Side-chain preferences of a minibinder against a bacterial DUF2442 domain-containing protein

The starting design was a 93-residue minibinder that sat with its first strand and third helix against the target, a bacterial DUF2442 domain-containing protein. All structures and binding outcomes described here came from a structure prediction model, and none was measured.

Target sequence: MSTLAKGLRFDDLMMWVDLMDGRQLGVPLAYFPRLLNATPQQRCDYVISGGGAGIHWDALDEDISVEGLLAGRGDLTARHRMAA

Starting binder sequence: SPPVDRLLVLGLAERFGVDEATTRAALLEAYEEARAEFPEVFATIEASLRIEPEDPDDPDDPGLVGTLTLVADAETGRAIMTRLARRFFELLQ

Structure prediction before any mutation:
């Protein structure tokens, strides 16, 4: 497992995911309505699961995979694959 | 040793009902404004903005992903990304 979350932070617009490899991933809350409409306390009430592969908010019934957040980024944006 | 912070911006594609050209223009304008506001950061570090289809293997899938890569300290990186994201959404309104 190459990329795992170690912690989260929030501001009014963004969810910030600290990754174990030292990178920081910013994700707009607008794409996660349950998080966007949650209180700061509800947003911070999460569990990092799968050793860092997933993030779960039980009270919000929200599950997010780190690989899902990174989809198309890293190797895909700089990939050696043929472009379409 | 101190972490090397990397700033990654997930593009936030045509889910807001805006065509590809308008979305691309908004991302580029927001990026250029951030660069002008933080000229010393952009002059001394690597920064790149890539705009790609959300699903490149499905040409009928609507969506673009804009990804900003910026090597900066965590506070500076978050400020730039938040500034860019806020401006991007304003331009799509």
């Amino acid at each position: 497992m190459s990329t795992l979350a170690k912690g989260l932070r929030f501001d009014d617009l963004m969810m910030w995911v600290d990754l174990m490899d030292g990178r920081q991933l910013g994700v707009p809350l607008a794409y996660f309505p349950r998080l966007l409409n949650a209180t700061p306390q509800q947003r911070c009430d999460y569990v990092i699961s799968g050793g860092g592969a997933g993030i779960h908010w039980d009270a919000l019934d929200e599950d997010i995979s780190v690989e899902g957040l990174l989809a198309g980024r890293g190797d895909l944006t700089a990939r050696h694959r043929m472009a379409a | 040793s101190p972490p090397v912070d990397r700033l990654l911006v997930l593009g936030l594609a045509e889910r807001f009902g805006v065509d590809e050209a308008t979305t691309r223009a908004a991302l580029l304008e927001a990026y250029e404004e951030a660069r002008a506001e933080f000229p010393e950061v952009f002059a001394t570090i690597e920064a790149s903005l890539r705009i790609e289809p959300e699903d490149p293997d499905d040409p009928d899938d609507p969506g673009l992903v804009g990804t900003l890569t910026l090597v900066a300290d965590a506070e500076t990186g978050r400020a730039i990304m938040t500034r860019l994201a806020r401006r991007f959404f304003e331009l799509l309104q």

On the binder's first strand, R6 lay against target R23 and L10 against target L25. On its third helix, R78 touched target W16 and Q24 while sitting near the like charge of target R9, and M81 also rested on W16. Further along that helix, R86 met target L13, and F89 covered target P28 and A30. Each mutant was compared with the parent, meaning the best design up to that point, and all edits were to the binder.

R78W appeared to impair predicted binding severely. The arginine had lain along target W16 and Q24, whereas the mutant could not be placed on the target with confidence. Tryptophan removed the like-charge pairing with target R9, but its rigid ring may have fitted poorly where a flexible chain had been.

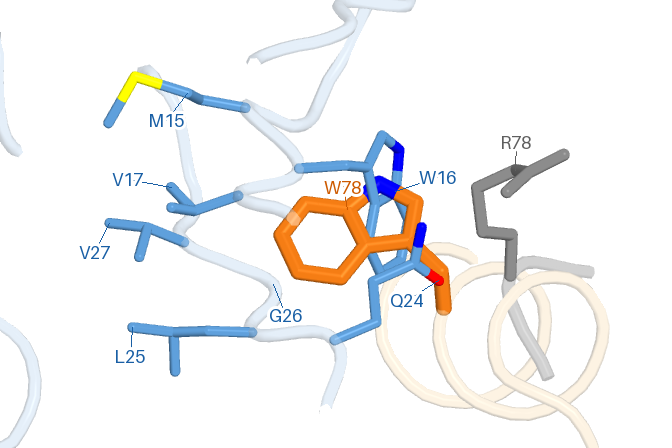
R78W laid onto the parent's pose, with the old side chain in gray, the new one in orange and target residues, including W16 and Q24, in blue. Throughout, dashed lines are the polar contacts of just the one model drawn; the discussion ignores those that don't recur across predictions.

In the presence of R78Y, modelled binding appeared greatly diminished. This smaller, more polar ring also yielded no reliable pose. The two results suggested that the space beside target W16 and Q24 suited a slender arginine better than an aromatic ring.

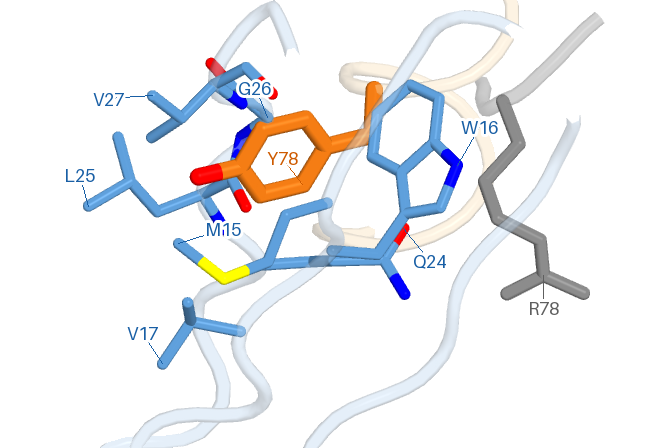
R78Y laid onto the parent's pose, near target W16, Q24 and L25.

The binder with T82N was predicted to bind far less avidly than the parent. The threonine, on the third helix, had only grazed target D11, L13, M14 and W16, yet the mutant had no dependable placement. Asparagine lacks threonine's methyl group and may have been too polar for this largely hydrophobic patch.

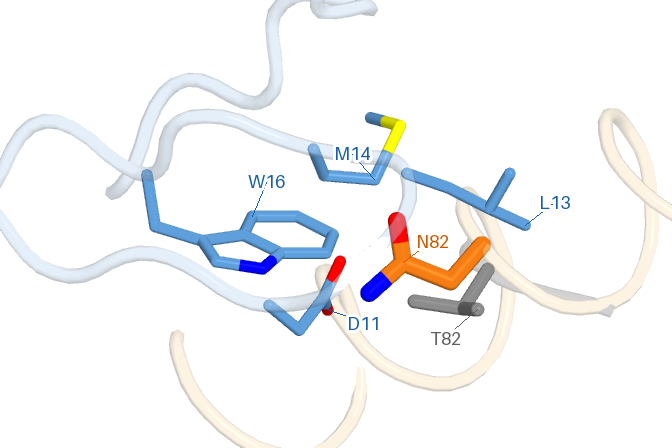
T82N laid onto the parent's pose, with target D11, L13, M14 and W16.

For G11T, the model expected binding to fall sharply. The glycine, on the first strand, had made only glancing contact with target Y31, and the mutant's pose was uncertain. So light a contact did not explain the loss, although a branched threonine might have disfavored the local backbone shape.

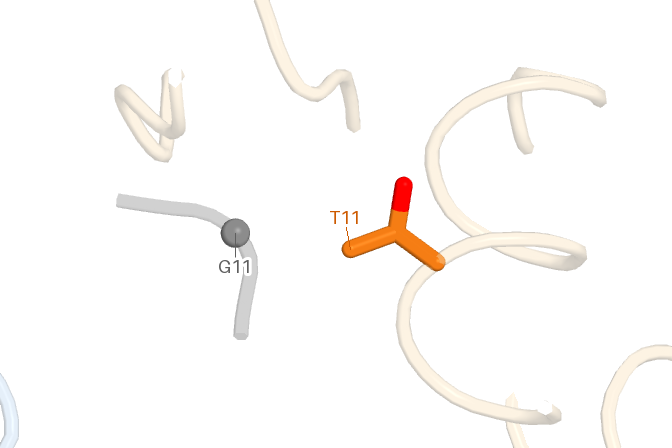
G11T laid onto the parent's pose, with no target residue close enough to be drawn.

R6E appeared to weaken computed binding greatly. The arginine had rested against target R23, so an opposite charge might have seemed a good match, but no trustworthy complex emerged. Simple charge pairing did not account for this result, and the starting design remained the parent.

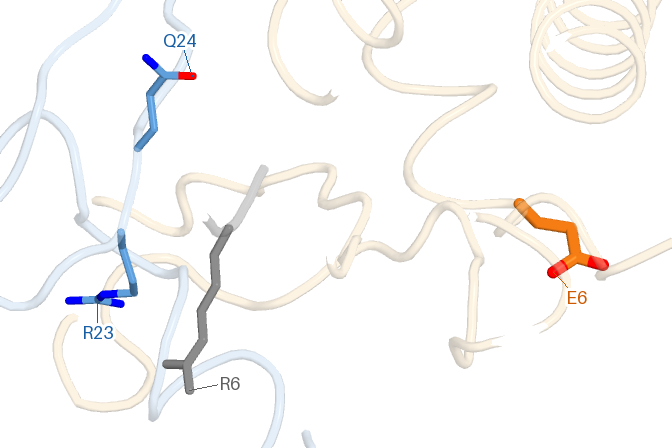
R6E laid onto the parent's pose, beside target R23 and Q24.

In the presence of E20R, predicted binding appeared enhanced. Neither residue made a lasting contact with the target from this position on the first helix, although binder L10 gained one with target P28. Any benefit was presumably indirect, perhaps through the binder's overall charge. E20R was carried forward.

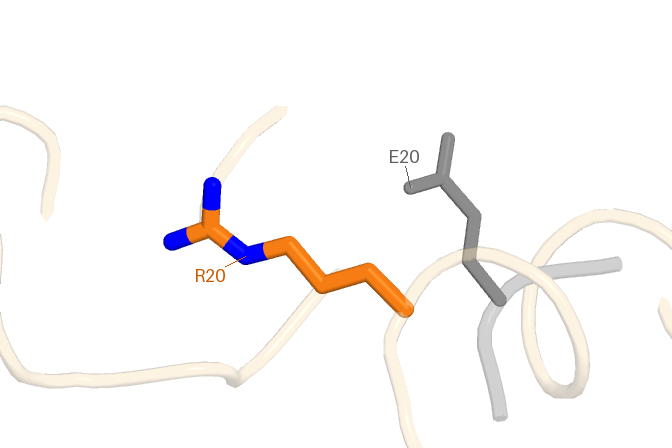
E20R, with no target residue close enough to be drawn.

The binder with R86N was expected to bind less avidly than its new parent. There the arginine only brushed target D12 and L13, and the asparagine brushed L13 alone. The pose shifted: binder L8 reached target L25 and binder E54 hydrogen-bonded to target Y31, while binder L10 left target P28. The new contacts apparently did not make up for the rearrangement.

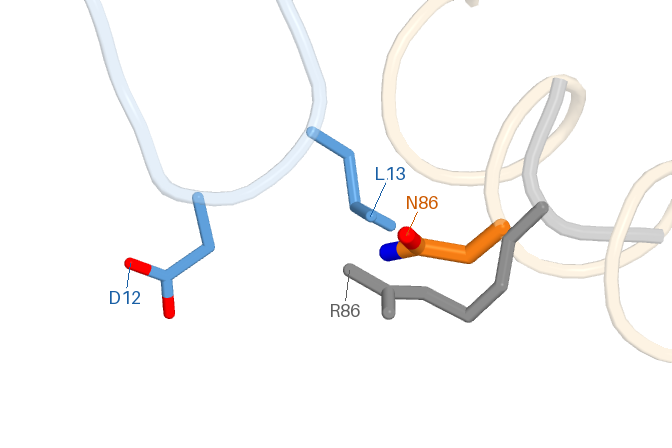
R86N beside target D12 and L13.

For R86V, the model expected binding to fall. Valine settled against target L13 more fully than the arginine had, so the contacts did not explain the decline. The parent kept R86.

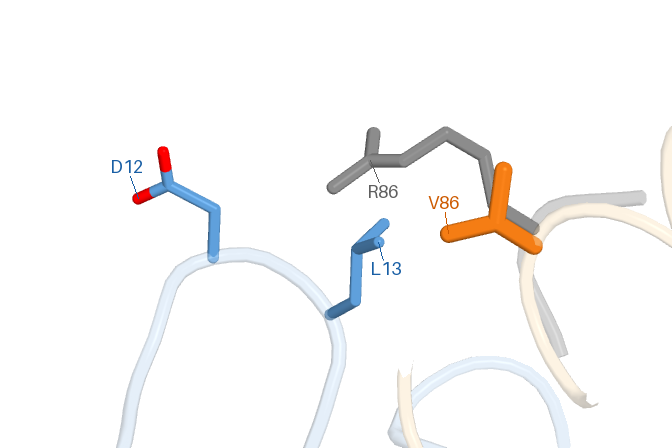
R86V beside target D12 and L13.

R6M appeared to improve predicted binding greatly. In the parent, the arginine both touched and hydrogen-bonded to target Q24, and methionine kept only the packing. Elsewhere, the backbone of binder G11 gained a hydrogen bond to target Y31, binder F89 reached the same tyrosine, and binder V65 met target A71. A flexible, uncharged chain near target R23 and Q24 may have let the strand seat better than either arginine or glutamate did. R6M joined E20R in the parent.

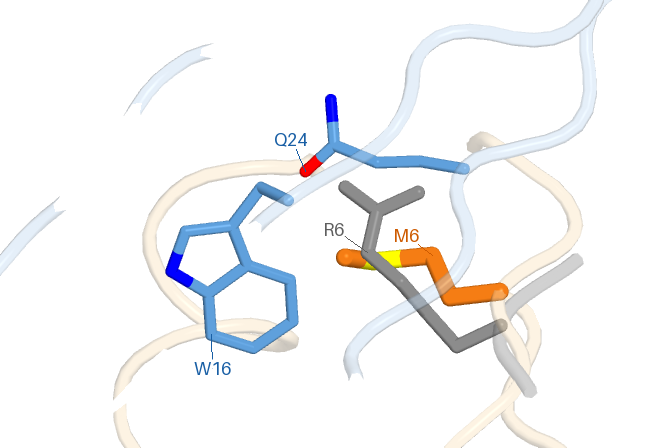
R6M with target W16 and Q24.

In the presence of A13D, modelled binding appeared unaffected. The alanine, in a binder loop, had made no consistent contact, whereas the aspartate lay against target Y31. Binder L7 gained target L25, and binder L8 gained target G26 and P28. However, binder V9 lost its contact with target L25 and its backbone hydrogen bond to target G26, and binder V65 left target A71. Gains and losses seemed to cancel, and the parent was unchanged.

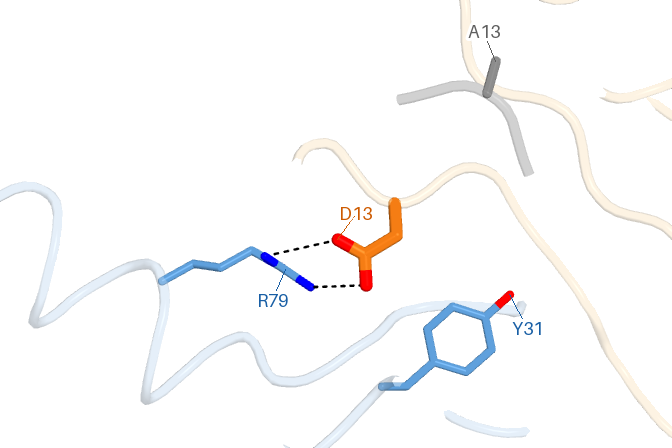
A13D with target Y31 and R79, the parent laid onto the mutant's pose.

The binder with both G11P and A13D was predicted to bind more avidly than the parent. Proline kept the backbone hydrogen bond to target Y31 and added packing against target Y31 and G72, while the aspartate held no stable contact. Binder L7 and L8 again gained their contacts along target L25, G26 and P28, at the cost of the binder's V9 hydrogen bond and V65 contact with target A71. Since A13D alone had been neutral, proline was the likelier source of the gain, though it was never tested alone. Its ring may have supplied nonpolar surface while fixing a backbone shape that threonine did not favor. Both edits were carried forward.

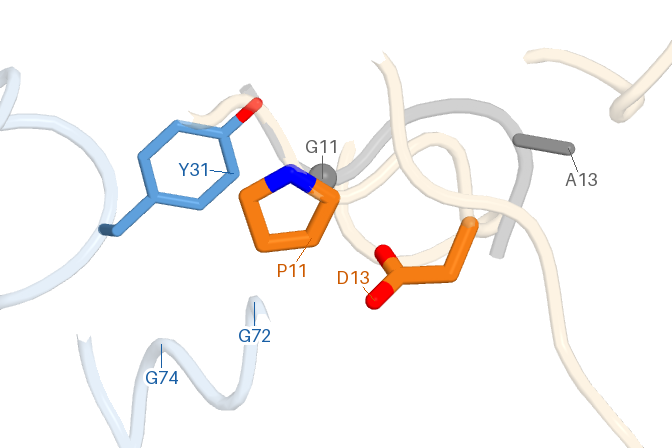
G11P and A13D with target Y31, G72 and G74.

For L7F, the model expected binding to fall. The leucine had lain against target R23 and L25, with backbone hydrogen bonds to target Q24 and G26. Phenylalanine kept all of these except L25. Binder L8 also left target G26 and binder R86 left target L13, despite new contacts from binder V4, V9 and R78. The flat ring probably fitted against target L25 less well than an aliphatic chain.

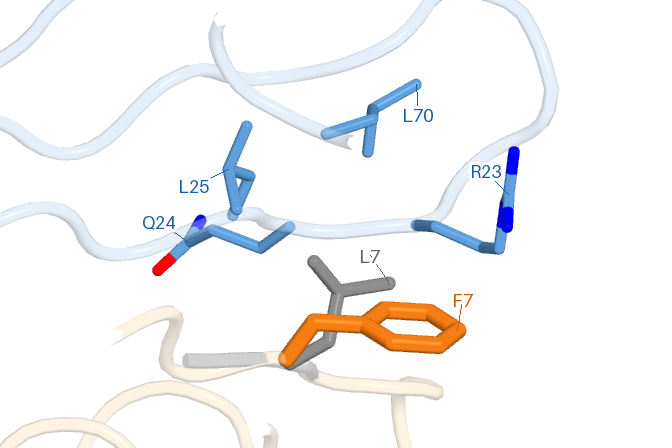
L7F among target R23, Q24, L25 and L70.

F89L appeared to have no effect on predicted binding. The phenylalanine had spanned target P28, A30 and Y31, whereas leucine reached only A30. Among other small shifts, binder V9 regained its backbone hydrogen bond to target G26. A smaller hydrophobic residue seemed sufficient here, but the edit was not kept.

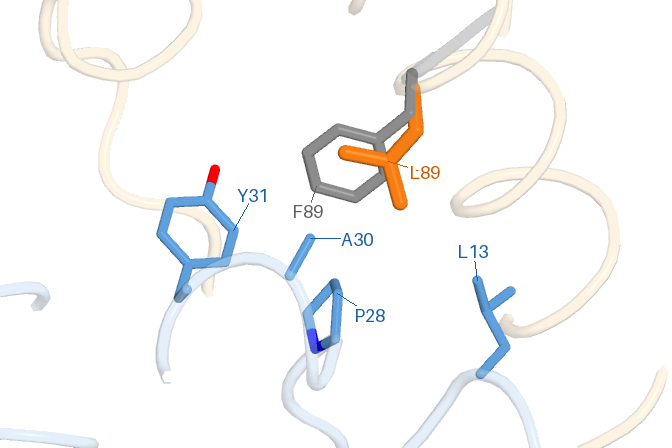
F89L with target L13, P28, A30 and Y31.

In the presence of F16D and R86E, computed binding appeared unchanged. The binder's loop residue F16 had rested on target A30 and Y31, and aspartate lost both contacts, while glutamate touched target L13 as the arginine had. Neither original side chain seemed essential in this parent, although opposing effects of the two edits could not be excluded. The pair was not adopted.

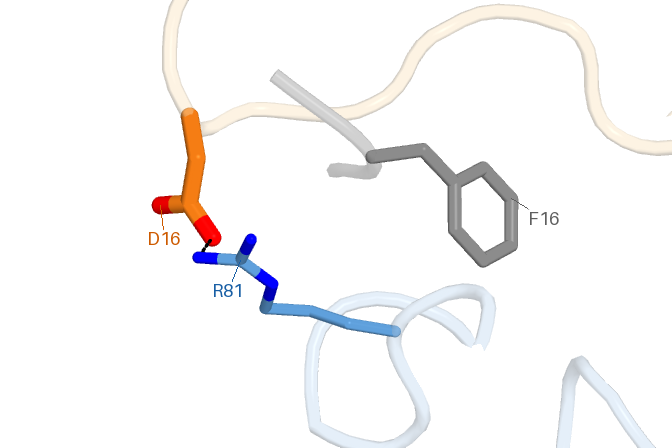
F16D with target R81, the parent laid onto the mutant's pose.

The binder with E54L was expected to bind about as avidly as the parent. The loop glutamate had leaned on target R73, and leucine instead met target G72, which binder V65 ceased to touch. This looked like an even exchange of peripheral contacts, and E54 stayed.

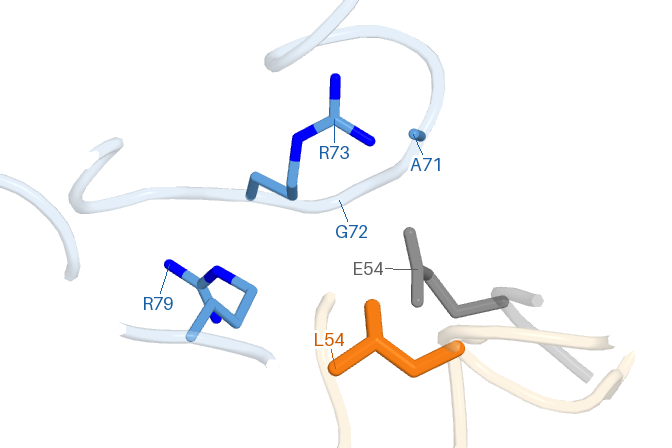
E54L near target A71, G72, R73 and R79.

For V4M, the model expected binding to hold. The valine, early in the first strand, had scarcely reached target G22 and Q24, and the longer methionine lay against Q24. Binder R78 and T82 lost their contacts with target R9 and M14, respectively, which may have offset the addition. The edit was left out.

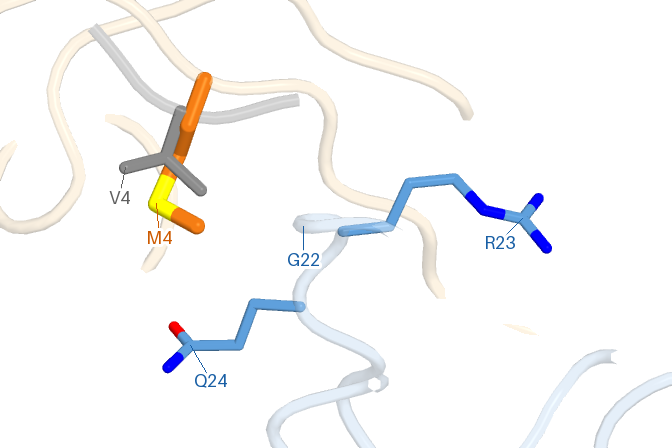
V4M beside target G22, R23 and Q24.

R86G appeared to leave predicted binding unchanged. Removing the side chain gave up the contact with target L13, and binder V9 and R78 lost their packing on target L25 and R9, respectively. Asparagine and valine had both been unfavorable here in an earlier parent, so the edits adopted since may have made the interface less reliant on this position. R86 was retained.

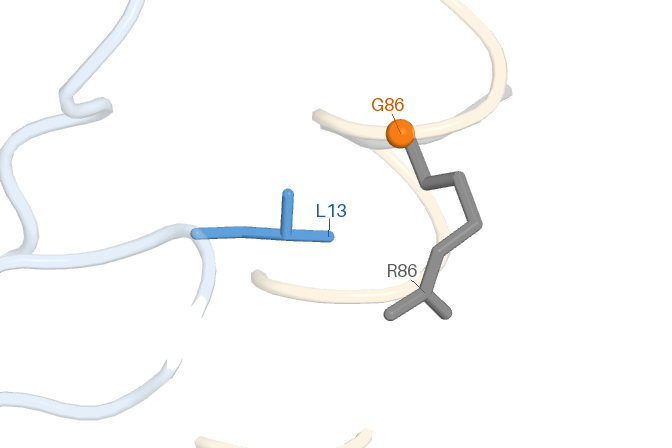
R86G beside target L13.

In the presence of D5Y and L7I, modelled binding appeared unaffected. Tyrosine, like the aspartate, touched target R23 and formed a backbone hydrogen bond with target Q24. Isoleucine preserved all of the leucine's contacts, including the one with target L25 that phenylalanine had lost. Binder V4, M6 and V9 gained contacts, while binder L8 left target G26 and P28. The preserved strand pairing probably explained the tolerance, and neither edit was kept.

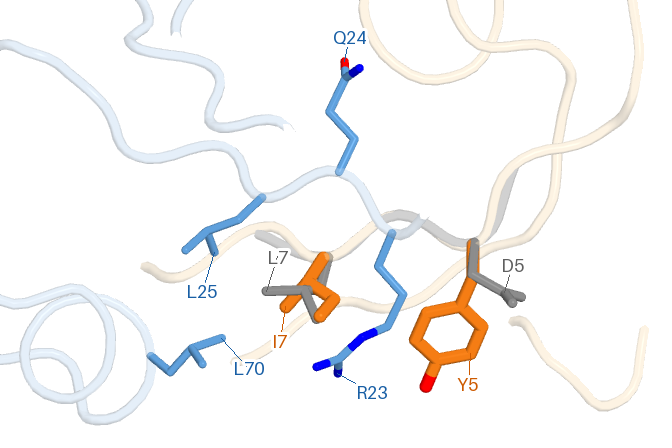
D5Y and L7I with target R23, Q24, L25 and L70.

The best design overall carried R6M, G11P, A13D and E20R. It was predicted to bind far better than the starting design, and its interface was modelled with confidence.

Final binder sequence: SPPVDMLLVLPLDERFGVDRATTRAALLEAYEEARAEFPEVFATIEASLRIEPEDPDDPDDPGLVGTLTLVADAETGRAIMTRLARRFFELLQ

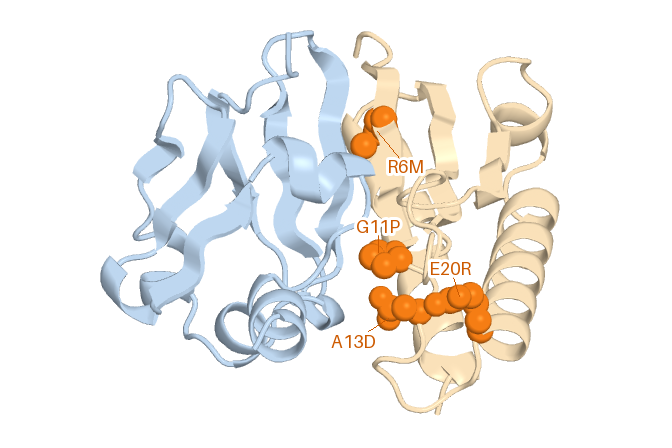
The whole final complex, with the target in pale blue, the binder in pale orange and the side chains that differ from the start as orange spheres.

Taken together, the predictions favored a binder whose first strand paired, through the backbone of positions 5 and 7, with target Q24 and G26, and whose nonpolar side chains covered target L25, P28 and L70. Along that strand they preferred methionine to either charge at position 6, an aliphatic residue to phenylalanine at position 7, and proline at position 11, tested together with binder D13, against target Y31 and G72. On the third helix, the favored arrangement placed R78 and M81 on target W16 and T82 on target M14, with either phenylalanine or leucine at position 89 over target A30. Away from the interface, arginine was preferred to glutamate at binder position 20.

The edits most strongly disfavored, all tested in the starting design, were aromatic rings at position 78, asparagine at 82, threonine at 11 and glutamate at 6. The binder's T82 and G11 had hardly contacted the target, so a light contact was no guarantee that a position could be changed freely. Binder positions 4, 5, 13, 16 and 54 accepted the replacements tried, some only tested in pairs, whereas position 86 disfavored asparagine and valine in an earlier parent and tolerated other changes in the final one.